The target is dihydrofolate reductase.

Target sequence: MSRVKLNLIAAACENMGIGVNGALPWRLKKEMAYFTTMTTKVKDPSKLNAVIMGRRTWDCIPDKYRPLSDRVNIVLTHNVDAVKEKVPEGVVVVPGLDEAVQYIEGREDIESTWVIGGSSIYQAAMTHPNCGKIYLTEIQKSFNCDTFFPNIDKQQFHLVNEEEIPEERQSEGEISYFFRVYKRL

Starting minibinder sequence: QKKIKYSNYMLKGTMSLFKKLAEVIREGKADEEDKEFLRELGEELYEYFDDQMTEEQKKFINDALEYVNQ

Folding the sequences together gives this model.
């Protein structure tokens, strides 16, 4: 019996900002390596993970870097046919999160599933019955942002530890951050 | 203890980013910022993961760095 879990992964600064003008206001190499590790690592080397993103998030990835390597890329859009014609072969285009879940359930070679943005897709995943954990890198600095990660209801989600994820403060230059993981009660 | 696990854990992600940048560079699509990022990742791979990398991985890294610096 297979149950898809929608893990959310994001990096947010103080006030939950995640972007500005389609870009990150920070450049954190160790955090980028963490994102890539979490979204690509598999226990079974014959499988891949999936990444789910909205069309705006897809558009914000530079063309030379998309689709994201070694992962099944799933783009959510109301304009499925139009977007399918524009994306590289192998990119999955579906209208919504339920359709993404159905697609993943129809494959046996997808091990874990990662929702990578944007704001509305995070919100949809957070309230979805298949919501998994929230992997939130909490950056200890304010940046001017126009895009935000949804508030995490602390009555529904609690902080947990995972053995492979360090709990201590991380630093890159003058920027500190924590790798935090939340699980629904 | 968690320092050690974090270091081992990050090799996969750092190597994956390095490989993608190397690909972009060899395709002629890289700008100077991409090339500098590849160099930074190469330095991090050796600084933090030298004892965890295979000789094949080290050769790949060294070949990519040689290519970008010519």

Every structure and outcome described here is a computed prediction, and none comes from a measurement.

Round 1 mutates the binder from L to R at position 17, in its first helix, where the leucine rests against target M32, A33 and T36. Predicted affinity decreases sharply, and the starting design remains the parent, the best design so far, on which each new mutation is made. The arginine variant has no reliably modelled binding mode. A long, charged side chain probably cannot settle on this largely nonpolar patch.

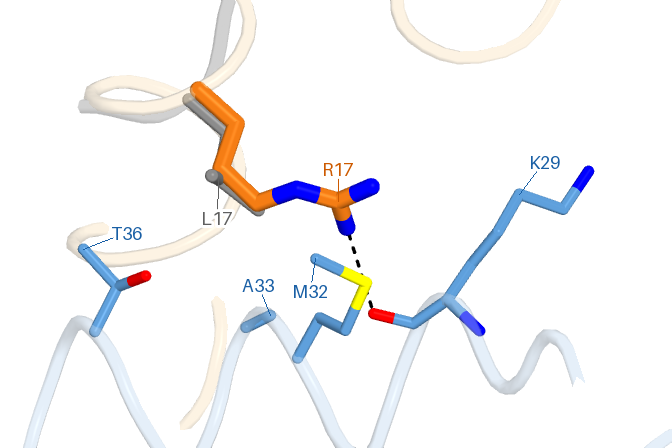
L to R at position 17, with the old side chain in gray, the new one in orange, and target K29, M32, A33 and T36 in blue. Here and below, any dashes link polar atoms that lie close in one sampled model; the text goes by what most predictions agree on, which may be fewer bonds.

Round 2 changes D to I at position 34, in the binder's second helix. The aspartate forms a salt bridge with target K64 and a hydrogen bond to target Y65. The calculation strongly disfavors the mutation, and it is dropped. No trustworthy complex emerges, plausibly because an isoleucine side chain can supply neither polar interaction.

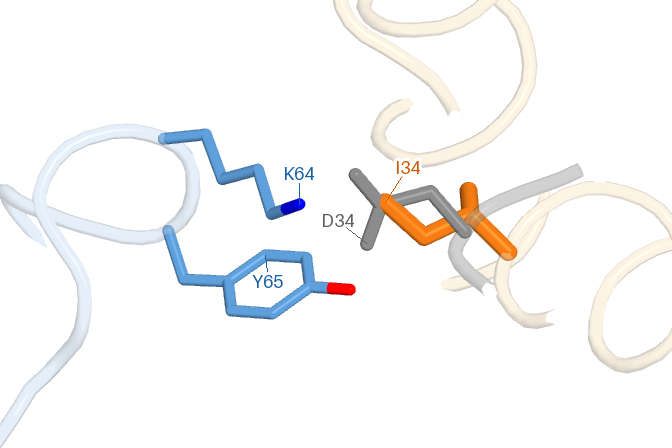
D to I at position 34, beside target K64 and Y65.

Round 3 tries K to E at position 20, a first-helix lysine that lies against target Y65. This is predicted to be harmful, so the parent stands. The glutamate still touches Y65, while elsewhere binder Y6 gains a hydrogen bond to target Q170 and binder Y9 loses its own to target K41. The reversed charge may be a poorer match for the tyrosine's electron-rich ring.

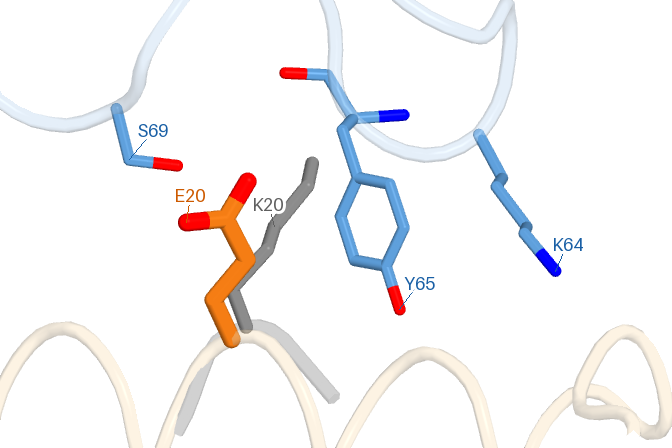
K to E at position 20, with target K64, Y65 and S69.

Round 4 mutates Y to D at position 9, early in the first helix. The tyrosine contacts target T37, M38, K41 and E164 and hydrogen bonds to K41. Predicted affinity increases, and this variant becomes the parent. The aspartate forms a salt bridge with K41, although it sits near the like-charged E164. Binder Y6 gains hydrogen bonds to target K30 and Q170, and binder M10 reaches target T37. Lost are the salt bridge from binder K5 to target E163 and the backbone hydrogen bond from binder G13 to target T37. The new charge pair and the rearrangement around it may together outweigh these losses.

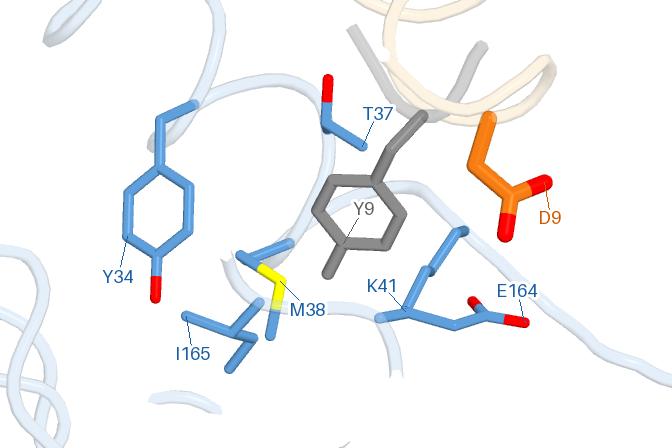
Y to D at position 9, with target T37, M38, K41 and E164.

Round 5 returns to the binder lysine beside target Y65, changing K to Q at position 20. The result is expected to be a weaker binder and is set aside. Glutamine keeps the Y65 contact, but binder Y6 loses its hydrogen bond to target K30. Since neutral and acidic replacements both fall short, lysine's positive charge or its long aliphatic stem is probably useful here.

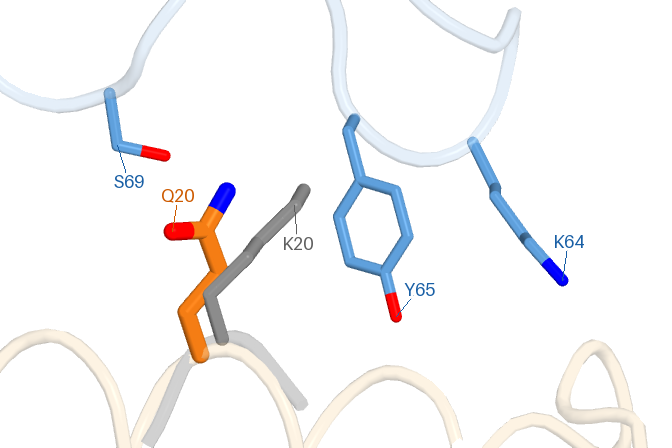
K to Q at position 20, with target K64, Y65 and S69.

In round 6 the mutation is V to W at position 24, where the first-helix valine nestles against target K64 and Y65. It is expected to hurt badly and is not kept. The binder can no longer be placed with confidence, which suggests that the bulky indole does not fit the space valine occupies.

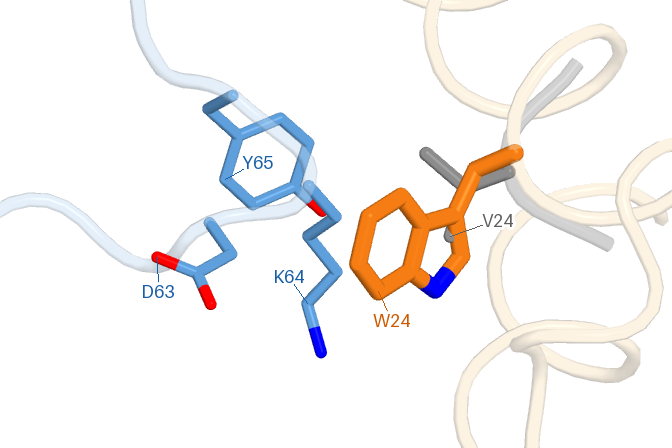
V to W at position 24, near target D63, K64 and Y65.

Round 7 changes D to E at position 9, whose aspartate pairs with target K41 close to target E164. Predicted affinity decreases, and the aspartate stays. Glutamate preserves both the salt bridge and the like-charge neighbor, but binder Y6 loses its contact with target P166 and its hydrogen bond to target Q170. In this parent, the extra methylene may nudge the adjoining binder loop out of place.

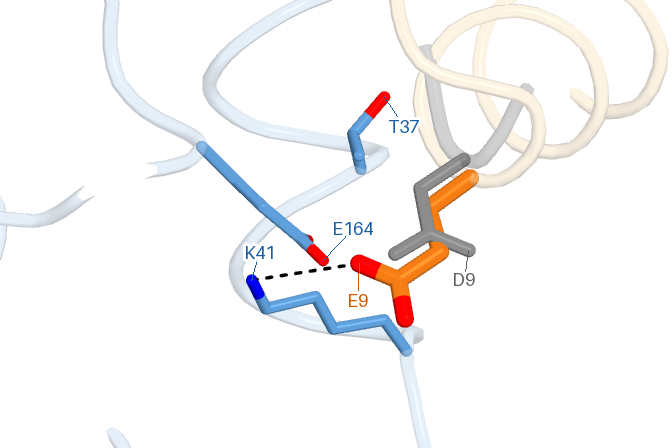
D to E at position 9, with target T37, K41 and E164.

Round 8 moves to the loop between the binder's helices, with A to P at position 30. The alanine only grazes target K64. The mutation is disfavored by the calculation and discarded. Proline makes no consistent contact with the target, and so small a loss explains little; its rigid backbone may disturb the turn.

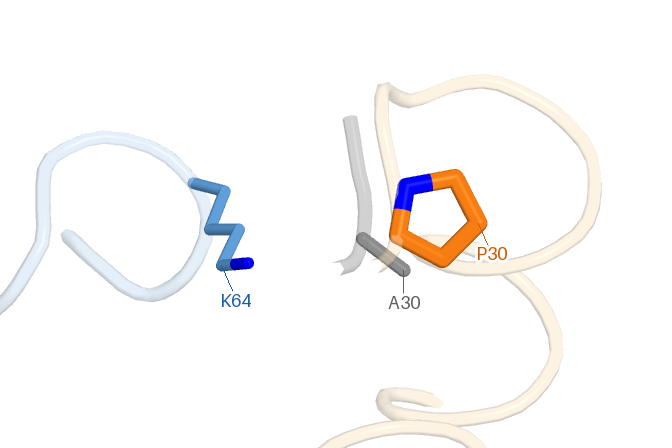
A to P at position 30, near target K64.

Round 9 mutates L to F at position 21, a first-helix leucine that leans on target Y65. Predicted affinity increases greatly, and F21 joins D9 in the parent. The phenylalanine touches the same tyrosine and adds no new partner, so the contacts alone do not explain the gain. A broad aromatic ring may simply fit against Y65 more closely.

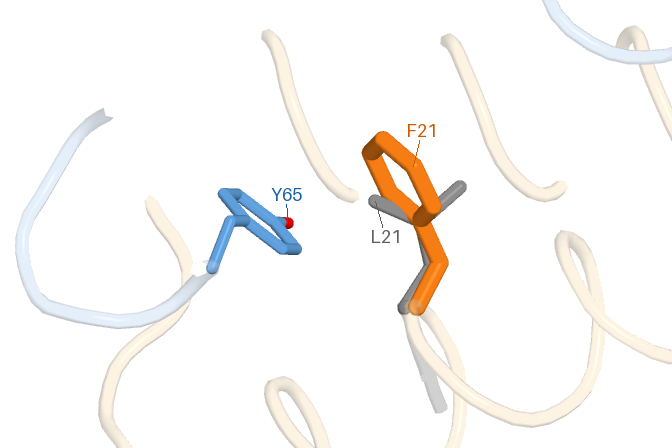
L to F at position 21, beside target Y65.

Round 10 alters that same contact with target Y65, changing F to V at position 21. This is predicted to be harmful, and phenylalanine is retained. Valine scarcely reaches Y65, and binder F37 loses contact with target R27. Taken with leucine, the result suggests that this position rewards reach and a large nonpolar face.

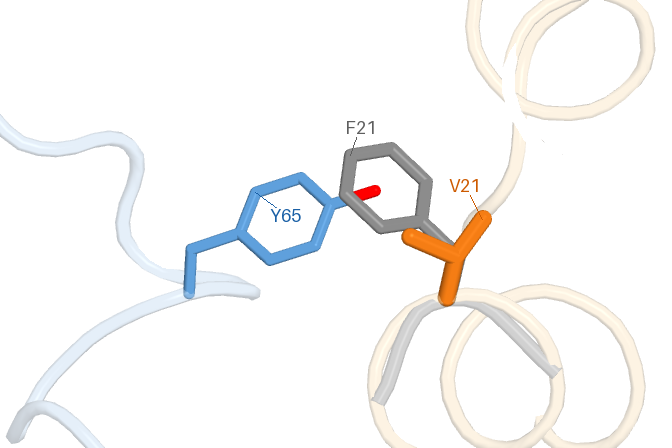
F to V at position 21, beside target Y65.

Round 11 tries F to K at position 37, in the second helix, where the ring lies across target R27, K29 and M32. The variant is expected to be a much weaker binder, leaving the parent unchanged. It yields no dependable bound structure. Lysine probably gives up nonpolar packing while bringing a positive charge to an already basic patch.

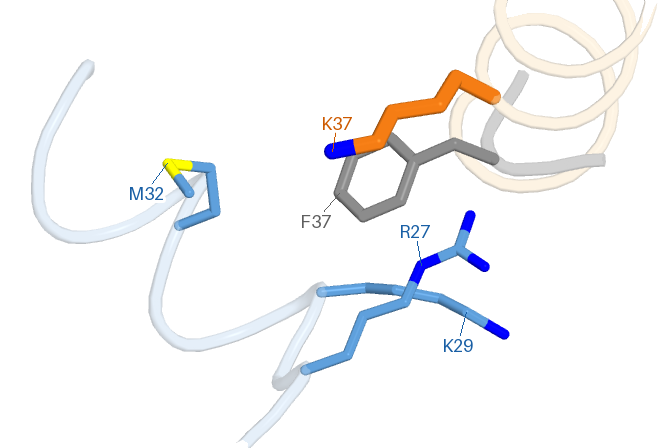
F to K at position 37, with target R27, K29 and M32.

Round 12 changes V to T at position 24, the valine next to target K64 and Y65. The calculation disfavors it, so valine remains. Threonine keeps both contacts, although binder E40 loses a salt bridge with target R27. Because threonine is close to valine in shape, its hydroxyl is a likely liability. Together with the tryptophan result, this points to a site that prefers something both compact and nonpolar.

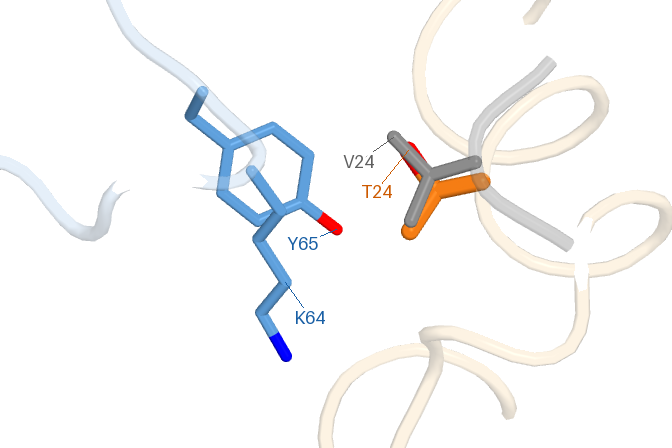
V to T at position 24, with target K64 and Y65.

Round 13 mutates M to E at position 10, a first-helix methionine seated on target A33 and Y34. Predicted affinity decreases steeply, and the mutation is rejected. Glutamate merely brushes target T37 and P166. Binder Y6 loses its hold on target K30, P166 and Q170, while binder S16 gains a hydrogen bond to target D70. Putting a charge in place of a hydrophobic anchor appears to unseat this end of the binder.

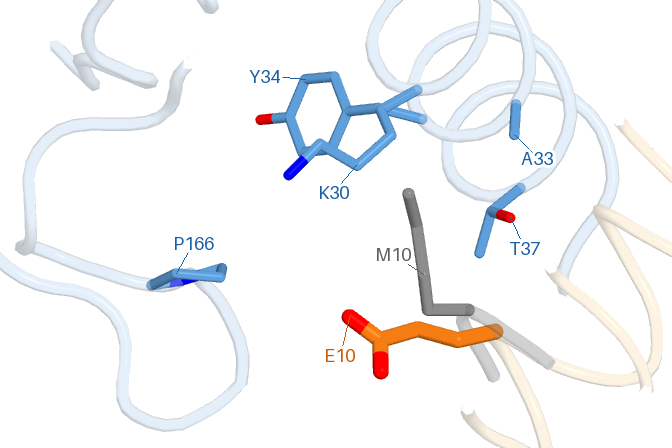
M to E at position 10, with target K30, A33, Y34, T37 and P166.

In round 14 the mutation is T to S at position 14, where the first-helix threonine sits against target A33. It is expected to hurt and is not carried forward. Serine makes only glancing contact with target A33 and T37, so threonine's methyl group probably fills a small gap at the interface.

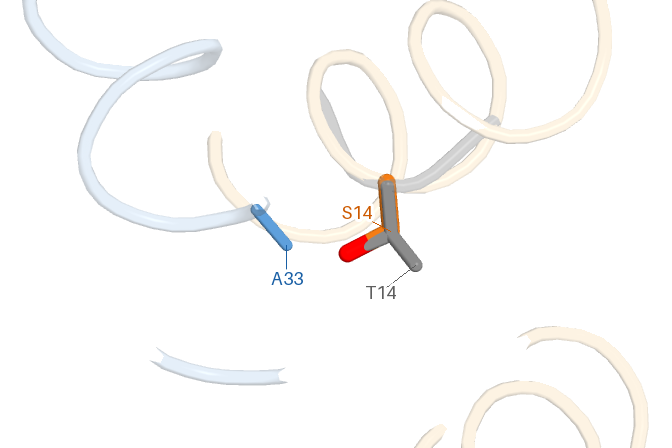
T to S at position 14, beside target A33.

Round 15 tries L to M at position 41, a second-helix leucine at the very edge of contact with target K29. Predicted affinity decreases, and leucine is kept. Methionine touches K29 just as lightly, so the contacts offer no explanation. Leucine may be better at supporting the binder's own fold.

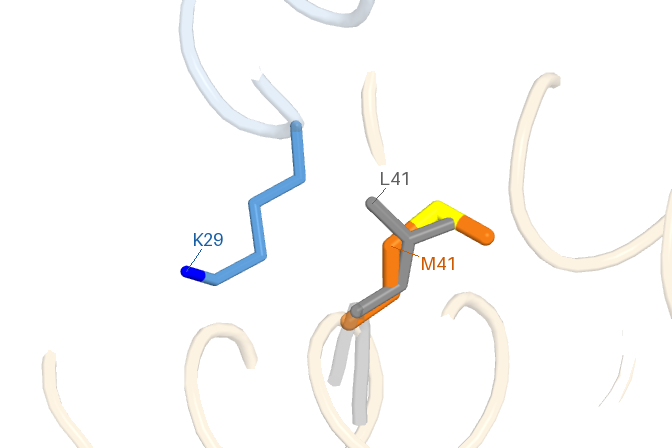
L to M at position 41, near target K29.

Round 16 changes E to M at position 44, in the second helix. In the current parent, the glutamate lies against target K29 and near the like-charged target E172. The mutation is predicted to be helpful and enters the parent alongside D9 and F21. Methionine contacts both K29 and K30 of the target. It probably relieves repulsion from E172 while covering the aliphatic stems of these lysines.

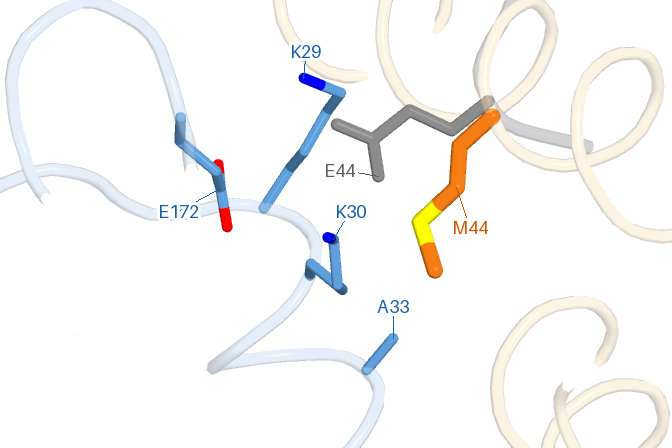
E to M at position 44, with target K29, K30, A33 and E172.

Round 17 repeats D to E at position 9 in this updated parent, where the aspartate still pairs with target K41 near target E164. This time the mutation is predicted to be harmless but brings no clear gain, and the aspartate stays. Glutamate touches K41 without forming the salt bridge, and binder Y6 keeps the contacts it lost in round 7. That may account for the milder outcome, and it suggests that a mutation's effect depends on the sequence around it.

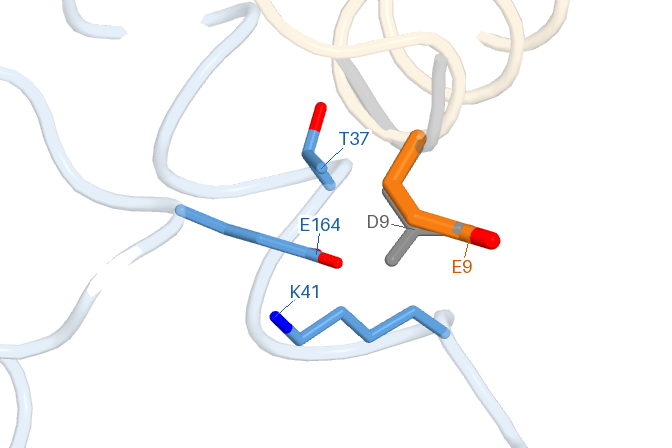
D to E at position 9, shown with target T37, K41 and E164.

The best design overall is the parent established in round 16. It carries Y to D at position 9, L to F at position 21 and E to M at position 44. It is expected to be a much stronger binder than the starting design, and its interface is modelled with confidence.

Final sequence: QKKIKYSNDMLKGTMSLFKKFAEVIREGKADEEDKEFLRELGEMLYEYFDDQMTEEQKKFINDALEYVNQ

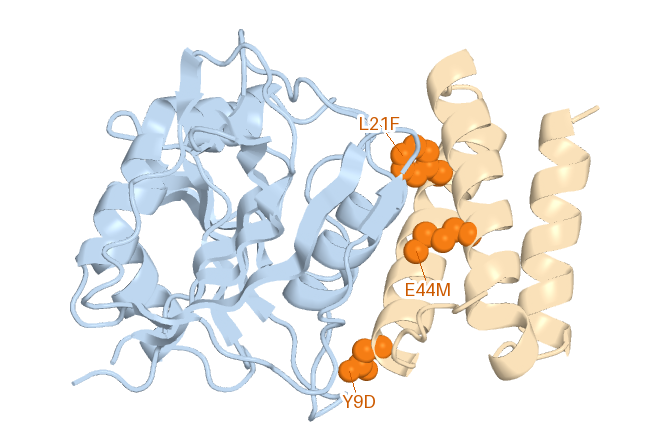
The whole final complex, with the target in pale blue, the binder in pale orange and the side chains that differ from the start as orange spheres.

Against this target, the predictions favor a nonpolar binder face laid along the target helix that runs through K29 to T37. Binder M10, T14 and L17 gather around target A33, binder F37 covers target R27, K29 and M32, and methionine is preferred to glutamate at binder position 44. Around target K64 and Y65, they favor a binder with an aromatic ring at position 21, a compact hydrophobic residue at 24, lysine at 20, and an aspartate at 34 that engages both target residues. At the other end of the site, aspartate at binder position 9 is preferred to tyrosine opposite target K41, with glutamate at best its equal. Nearby, the contacts of binder Y6 with target K30, P166 and Q170 appear worth preserving, although that residue is never mutated itself.

The predictions most strongly disfavor the charged replacements tried at binder positions 10, 17 and 37, a bulky ring at 24, and a hydrophobic substitute for the aspartate at 34. They also weigh against smaller side chains at 14 and 21, a hydroxyl at 24, and giving up the lysine at 20. Even at the fringe of the interface, they favor keeping the binder's alanine over proline at 30 and its leucine over methionine at 41.